# Shaping a minibinder against a mobile element protein

The binder covers a mostly helical surface of a mobile element protein from Candidatus Accumulibacter, where a strip of hydrophobic side chains runs between charged residues and histidines.

Target sequence: MVRVPERFALHKLMVSQLGTNRGGKSGKDLFQAAVLLAVLGEKHPGAIEEAWRRVPVSILGRLRSAVGQIRHLLEPDHARAWDELNPE

The 80-residue starting binder: MSQLEYIRDFIKIALKIMERFLSNVQSDEAREELKEEIDKLRSMLKNPDSEEKLESFFSLWFDNKEDLDEFKKEWFEEQQ

The predicted pose of the binder on its target:
């Protein structure tokens, strides 16, 4: 099974919300996901939006919450990545 | 684009996010740790001619070598 980078980035973002390693590790996962998403927006435009369409409904709310937590890291300087994560 | 050039761009983007995140860190201890990582990445950019040094950056991001190898495969070899 071949993994794609945009699914890996969204997986990192989702894992940051699971709470199994509360404290500093959760923040690191969130920061790392922001970096990966920024790279995707700059180097692979459209990839985040396509992966976003494949997100199961059961985790969508949790993932949207995580997106809100990285707004300040992405929106100012990585607008393409932010727009793909927040398409409306 | 060569793998080395892609990794350099990756690190430049990471630095921008780290610098922005630095101003929002609440703990002095966490802020100093982040500053140390920023300095390390800046040093890697100044000496980009060693693939081993650039790969050491990614080893800090993954819990084990298997995850690191999978990340490198997905991001550099199968990017369609």
């Amino acid at each position: 099974m071949v993994r794609v980078p945009e699914r890996f980035a969204l997986h990192k973002l989702m894992v940051s919300q699971l709470g199994t390693n509360r404290g500093g590790k959760s923040g690191k996962d969130l920061f790392q996901a922001a970096v990966l998403l920024a790279v995707l927006g700059e180097k692979h435009p459209g990839a985040i939006e396509e992966a976003w369409r494949r997100v199961p409904v059961s985790i969508l709310g949790r993932l949207r919450s995580a997106v809100g937590q990285i707004r300040h890291l992405l929106e100012p300087d990585h607008a393409r990545a932010w727009d793909e994560l927040n398409p409306e | 684009m060569s793998q080395l050039e892609y990794i350099r761009d990756f690190i430049k983007i990471a630095l921008k996010i780290m610098e922005r995140f630095l101003s929002n860190v609440q703990s002095d201890e966490a802020r100093e740790e982040l500053k140390e990582e920023i300095d390390k990445l800046r040093s890697m950019l100044k000496n980009p001619d060693s693939e081993e040094k650039l790969e050491s950056f990614f080893s800090l991001w993954f819990d084990n070598k298997e995850d690191l190898d999978e990340f490198k495969k997905e991001w550099f070899e199968e990017q369609q």

All structures and binding outcomes here are computed, and none has been checked by experiment. Each variant is compared with the parent sequence, meaning the best design so far, and its mutations are dropped unless it becomes the new parent. Mutated positions always belong to the binder.

## F10W+E78M

What do a larger ring in helix 1 and a loop methionine achieve? Predicted binding is about the same. Trp10 keeps target Leu36 and Val39 but loses Val35, while Met78 gains target Pro5 and His44. The changes may offset each other.

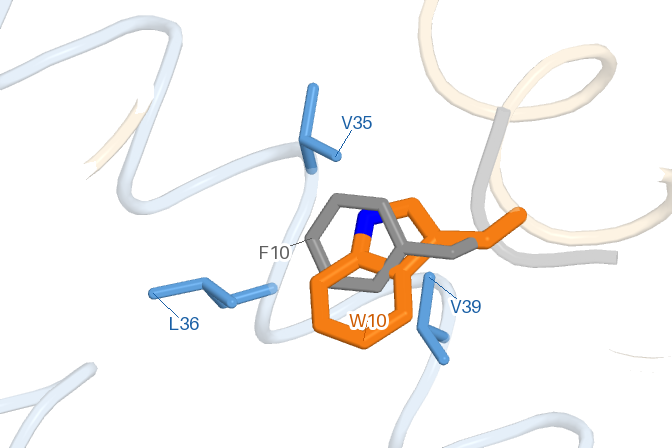
F10W beside target Val35, Leu36 and Val39, with the old side chain gray, the new one orange and the target's residues blue. Dashes in these pictures mark polar contacts in a single prediction; only those that persist from model to model count as bonds in the text.

## D9P+M18Q

Can helix 1 take a proline and a glutamine? Predicted binding is far weaker. In the parent, Asp9 forms a salt bridge with target Lys43, and Met18 touches target Phe31. The variant cannot be placed reliably, perhaps because proline disrupts the helix's backbone hydrogen bonds.

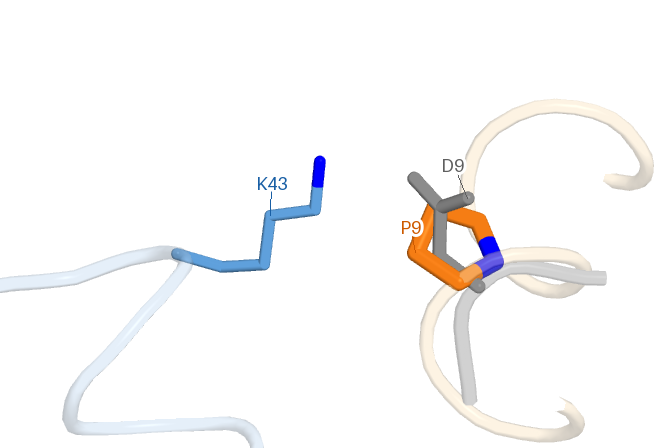
D9P with target Lys43.

## I17V+F21H

What if two helix 1 side chains shrink? This is expected to help, and the variant becomes the parent sequence. Val17 keeps target Ala34, Val35, Leu73 and His78, and His21 keeps target Phe31 and Leu73. Binder Ile13 and Lys16 now reach target Lys43 and Asp77 respectively, so less bulk may let the helix settle better.

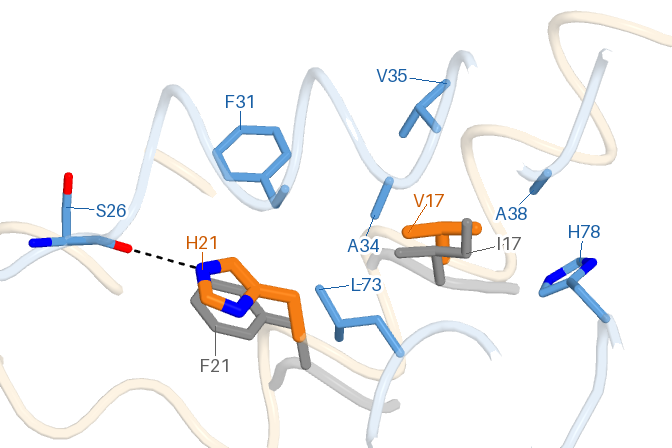
I17V+F21H among target Phe31, Ala34, Val35, Leu73 and His78.

## A14I+F71W

Does extra bulk suit helices 1 and 4? The pair is expected to hurt. Ile14 touches target Val35, as alanine does. Trp71 spreads from target Leu36 to Pro5, Val39 and Leu40, but helix 1 loses several contacts, suggesting that the added bulk shifts the binder.

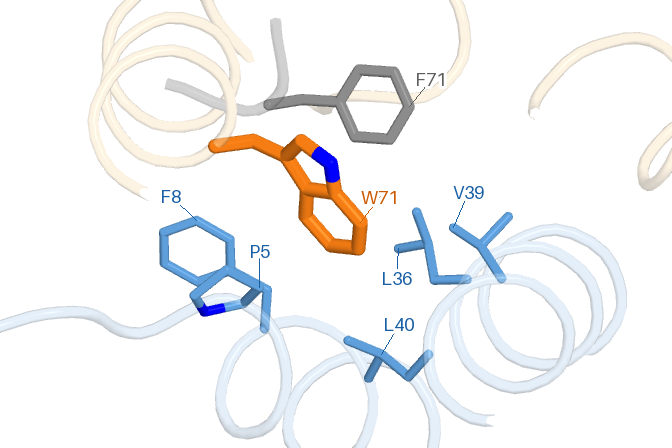
F71W near target Pro5, Leu36, Val39 and Leu40, with the old binder overlaid on the new pose.

## Y6L+W75M

Can nonaromatic side chains replace rings in helices 1 and 4? Predicted binding becomes much weaker. Leu6 gives up tyrosine's contact with target Lys43 and its hydrogen bond to target His44. Met75 keeps target Pro5 but leaves the hydrophobic Leu36, Val39 and Leu40 for Lys43 and His44. Either loss could be responsible.

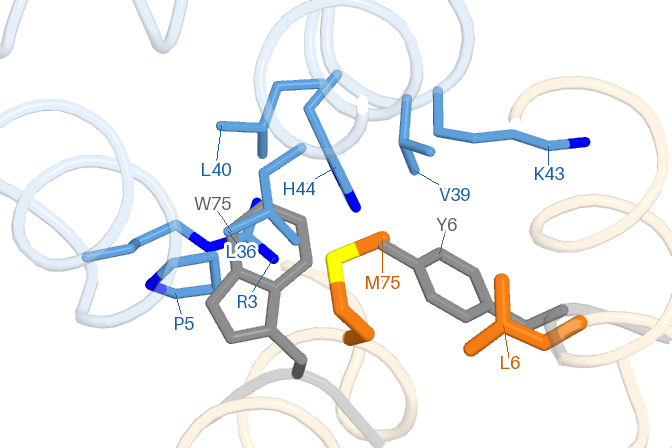
Y6L+W75M with target Pro5, Leu36, Val39, Leu40, Lys43 and His44.

## N24S+F71W

How does the helix 4 tryptophan fare with a serine in helix 1? The variant is predicted to bind more weakly. Ser24 turns a contact with target His72 into a hydrogen bond, and Trp71 again spreads beyond target Leu36. Binder Trp75 loses target Pro5, so the tryptophans may compete for room.

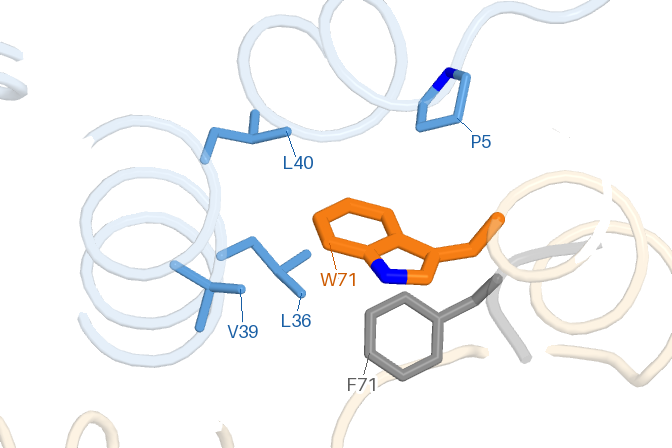
F71W against target Pro5, Leu36, Val39 and Leu40, with the old binder superposed on the new pose.

## A14Y+K16R

What comes of enlarging two helix 1 residues? Little changes in predicted binding. Tyr14 touches target Phe31 as well as Val35, and Arg16 adds a salt bridge to target Glu42. Lost contacts at binder Val17 and Leu34 may cancel these gains.

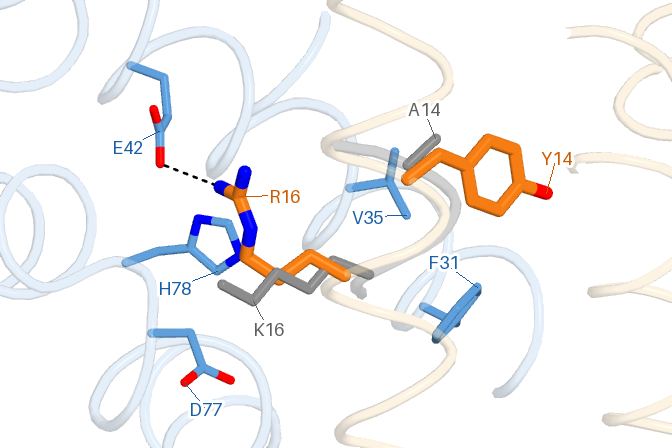
A14Y+K16R with target Phe31, Val35, Glu42, Asp77 and His78.

## A14Q+E74R

What about glutamine in helix 1 and a charge reversal in helix 4? Predicted binding stays roughly level. Gln14 retains target Val35. Arg74 trades target Phe8 for Val4 and Pro5 and hydrogen-bonds to the backbone of target Arg3, which may compensate for bringing like charges together.

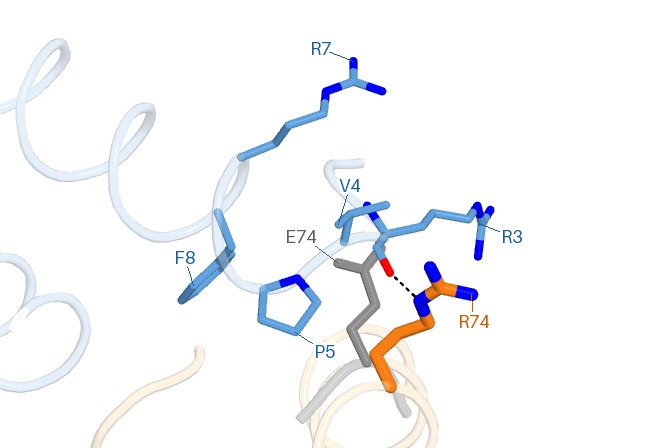
E74R beside target Arg3, Val4, Pro5 and Phe8.

## K16R+L60V

Does the helix 1 arginine matter when paired with valine in helix 3? The mutations are expected to make little difference. Arg16 keeps target Asp77 and His78 and again bridges to Glu42, while Val60 loses a marginal contact with target Gln32. Salt bridges compete with water, which may explain why this one seems to add little.

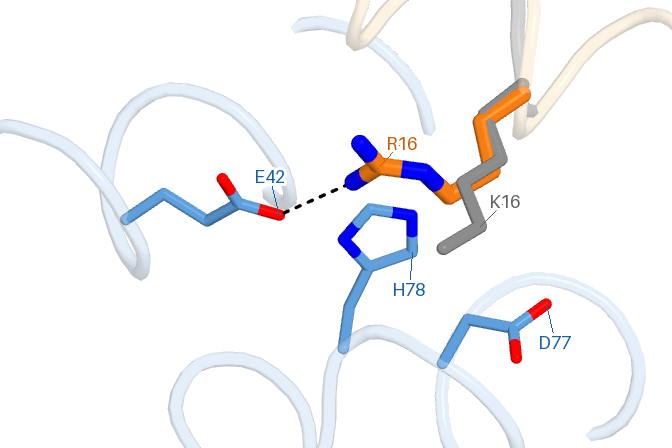
K16R with target Glu42, Asp77 and His78.

## Y6E+I13V

How does helix 1 respond to an acid and a shorter hydrophobic residue? Predicted binding is weaker. Glu6 forms a salt bridge with target Lys43 but forfeits the hydrogen bond to His44. Val13 keeps target Ala38 and Val39 yet no longer reaches Glu42 or Lys43.

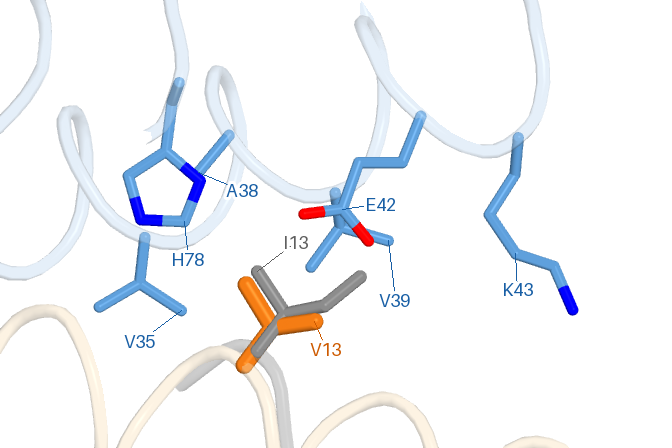
I13V near target Ala38, Val39, Glu42 and Lys43.

## H21T+L34F

What if helix 1 loses a ring and helix 2 gains one? The exchange is expected to hurt. Thr21 only grazes target Phe31 and Leu73, where histidine rests against both. Phe34 meets target Phe31 just as leucine does, so the loss at position 21 seems the likelier cause.

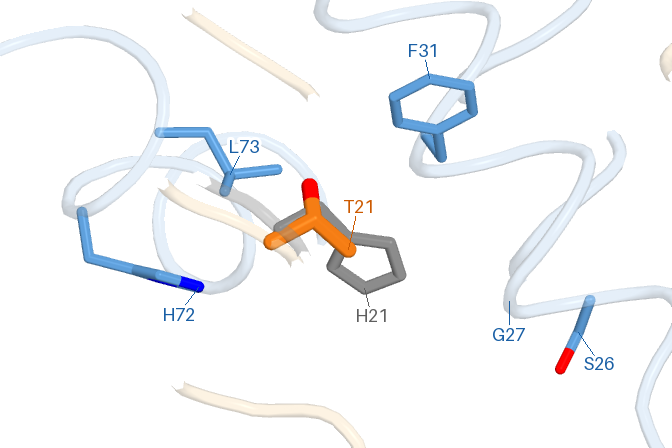
H21T beside target Phe31 and Leu73.

## K73S+E74W

Can helix 4 do without two neighboring charges? Weaker binding is predicted. Ser73 drops a faint contact with target Arg3, and Trp74 moves from target Arg3 and Phe8 to Val4 and Pro5. Binder Trp75 also loses target Val39, possibly disturbed by its bulky new neighbor.

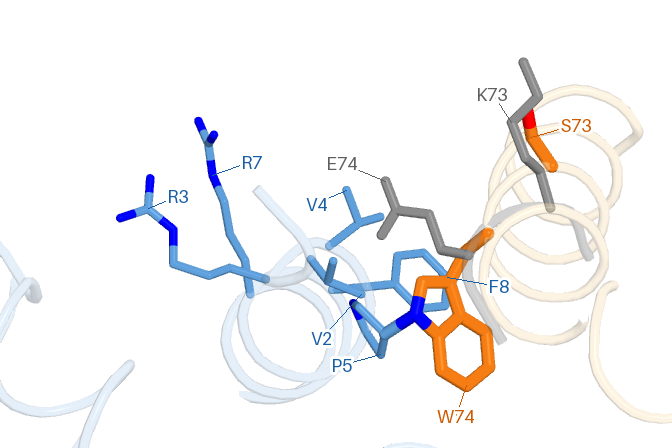
K73S+E74W with target Arg3, Val4, Pro5 and Phe8.

## V17I+E37N

What happens when isoleucine returns to helix 1 and helix 2 loses an acid? Together they are expected to hurt. Ile17 adds target Phe31 to valine's contacts, but binder Ile13 loses target Lys43. Asn37 also gives up a salt bridge to target Lys28, so both bulk and charge may contribute.

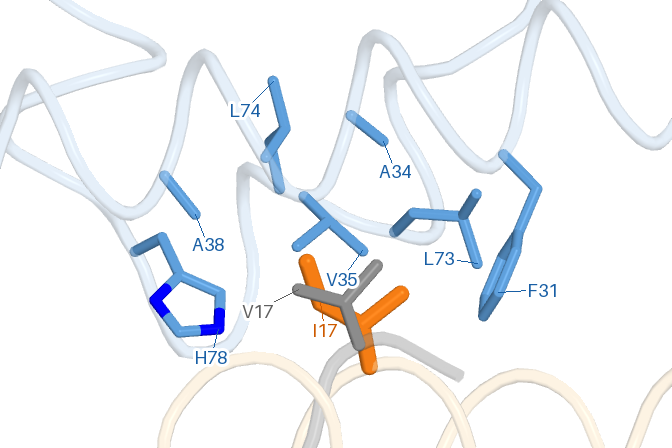
V17I among target Phe31, Ala34, Val35, Leu73 and His78.

## K72L+E78R

What do leucine in helix 4 and arginine in the following loop bring? Predicted binding is stronger, and this variant becomes the parent sequence. Neither position touches the target steadily before or after, so the contacts do not explain the gain.

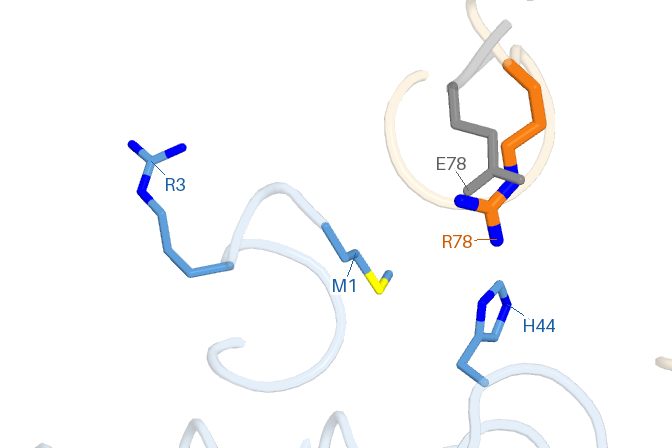
E78R with target Met1, Arg3 and His44.

## F71W+Q79S

Does the helix 4 tryptophan suit this parent alongside a loop serine? The combination is expected to hurt. Trp71 extends from target Leu36 to Phe8, Val39 and Leu40, and Ser79 newly brushes target His44. Binder Trp61, however, loses its side-chain packing against target Gln32 and Leu36, again suggesting crowding.

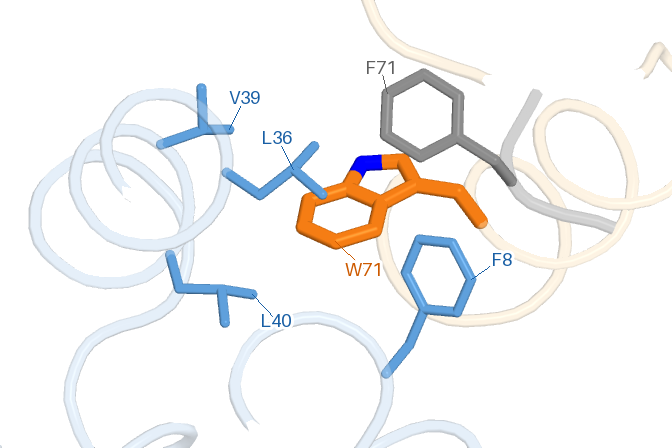
F71W near target Phe8, Leu36, Val39 and Leu40, with the old binder overlaid on the new pose.

## H21I+E74D

How do a branched residue in helix 1 and a shorter acid in helix 4 fare? Far weaker binding is predicted. Ile21 still meets target Phe31 and Leu73, and Asp74 touches target Pro5, which glutamate only skims. Binder Val17 loses target Leu73, and binder Asp9 packs less against target Lys43, but these modest changes hardly explain so large a drop.

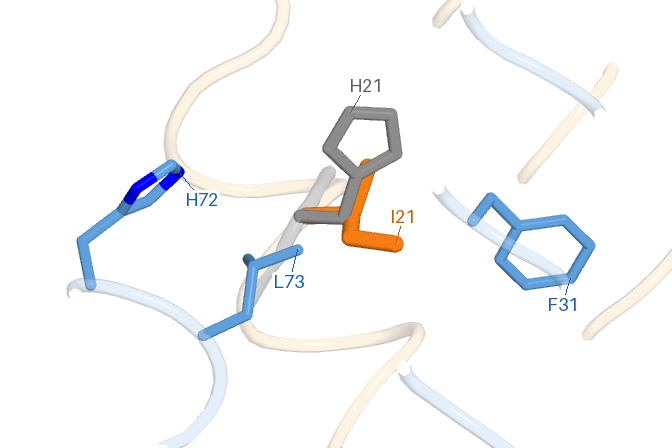
H21I beside target Phe31, His72 and Leu73.

## M18S+W61V

Can large side chains in helices 1 and 3 be trimmed? Doing so is expected to hurt greatly. Ser18 keeps target Phe31 but loses Val35. Val61 retains target Val35 and Leu36, with a backbone hydrogen bond replacing the packing against Gln32. Both probably bury less hydrophobic surface.

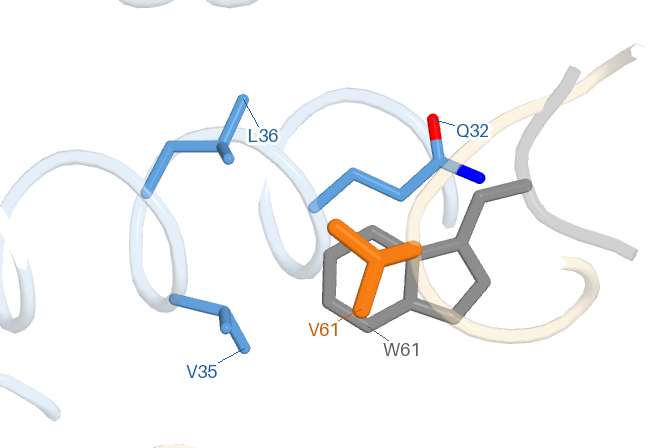
W61V with target Gln32, Val35 and Leu36.

## W61V+F71W

What if tryptophan moves from helix 3 to helix 4? Predicted binding is weaker. Val61 loses target Gln32, while Trp71 adds target Pro5, Phe8 and Leu40. Binder Ile13, Val17 and His21 all give up contacts, suggesting that helix 1 is unsettled.

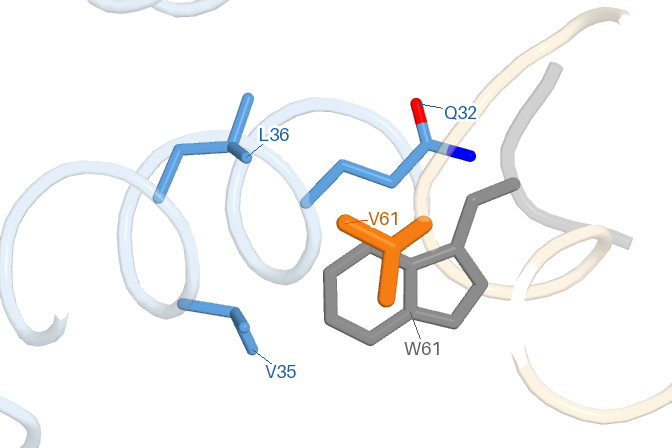
W61V beside target Gln32, Val35 and Leu36.

## The resulting design

The best design carries I17V+F21H+K72L+E78R. Its interface is modelled with confidence, and its predicted binding is far stronger than that of the starting binder.

Final sequence: MSQLEYIRDFIKIALKVMERHLSNVQSDEAREELKEEIDKLRSMLKNPDSEEKLESFFSLWFDNKEDLDEFLKEWFERQQ

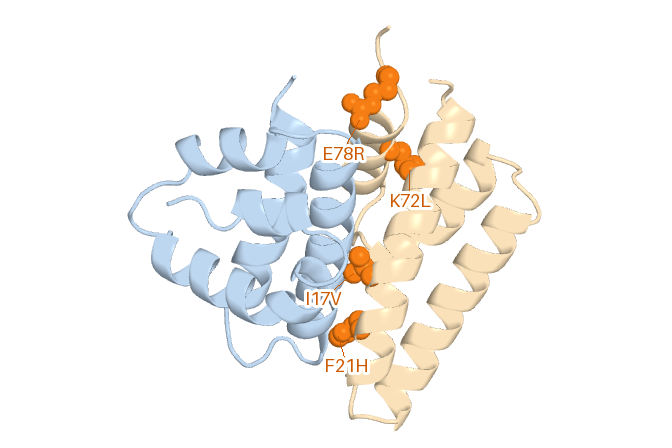
The final complex, with the target pale blue, the binder pale orange and the side chains of I17V+F21H+K72L+E78R as orange spheres.

The predictions favor hydrophobic cover of the target's strip from Phe31 to Leu40, supplied by binder Phe10, Ile13, Val17, Met18, Trp61, Phe71 and Trp75. Compact Val17 and the ring of His21 work well together beside target Leu73. Around the edge, binder Tyr6 hydrogen-bonds to target His44, while binder Asp9 and Arg20 pair with target Lys43 and Asp77 respectively. Binder Leu72 and Arg78 are favored together despite lacking steady contacts.

Because the mutations come in pairs, individual effects remain inferences. Still, the predictions argue against proline in helix 1, removing the rings at binder positions 6, 21, 61 and 75, and shortening Ile13 or Met18. They also disfavor tryptophan at position 71: it touches more of the target, yet every variant carrying it is predicted to bind more weakly.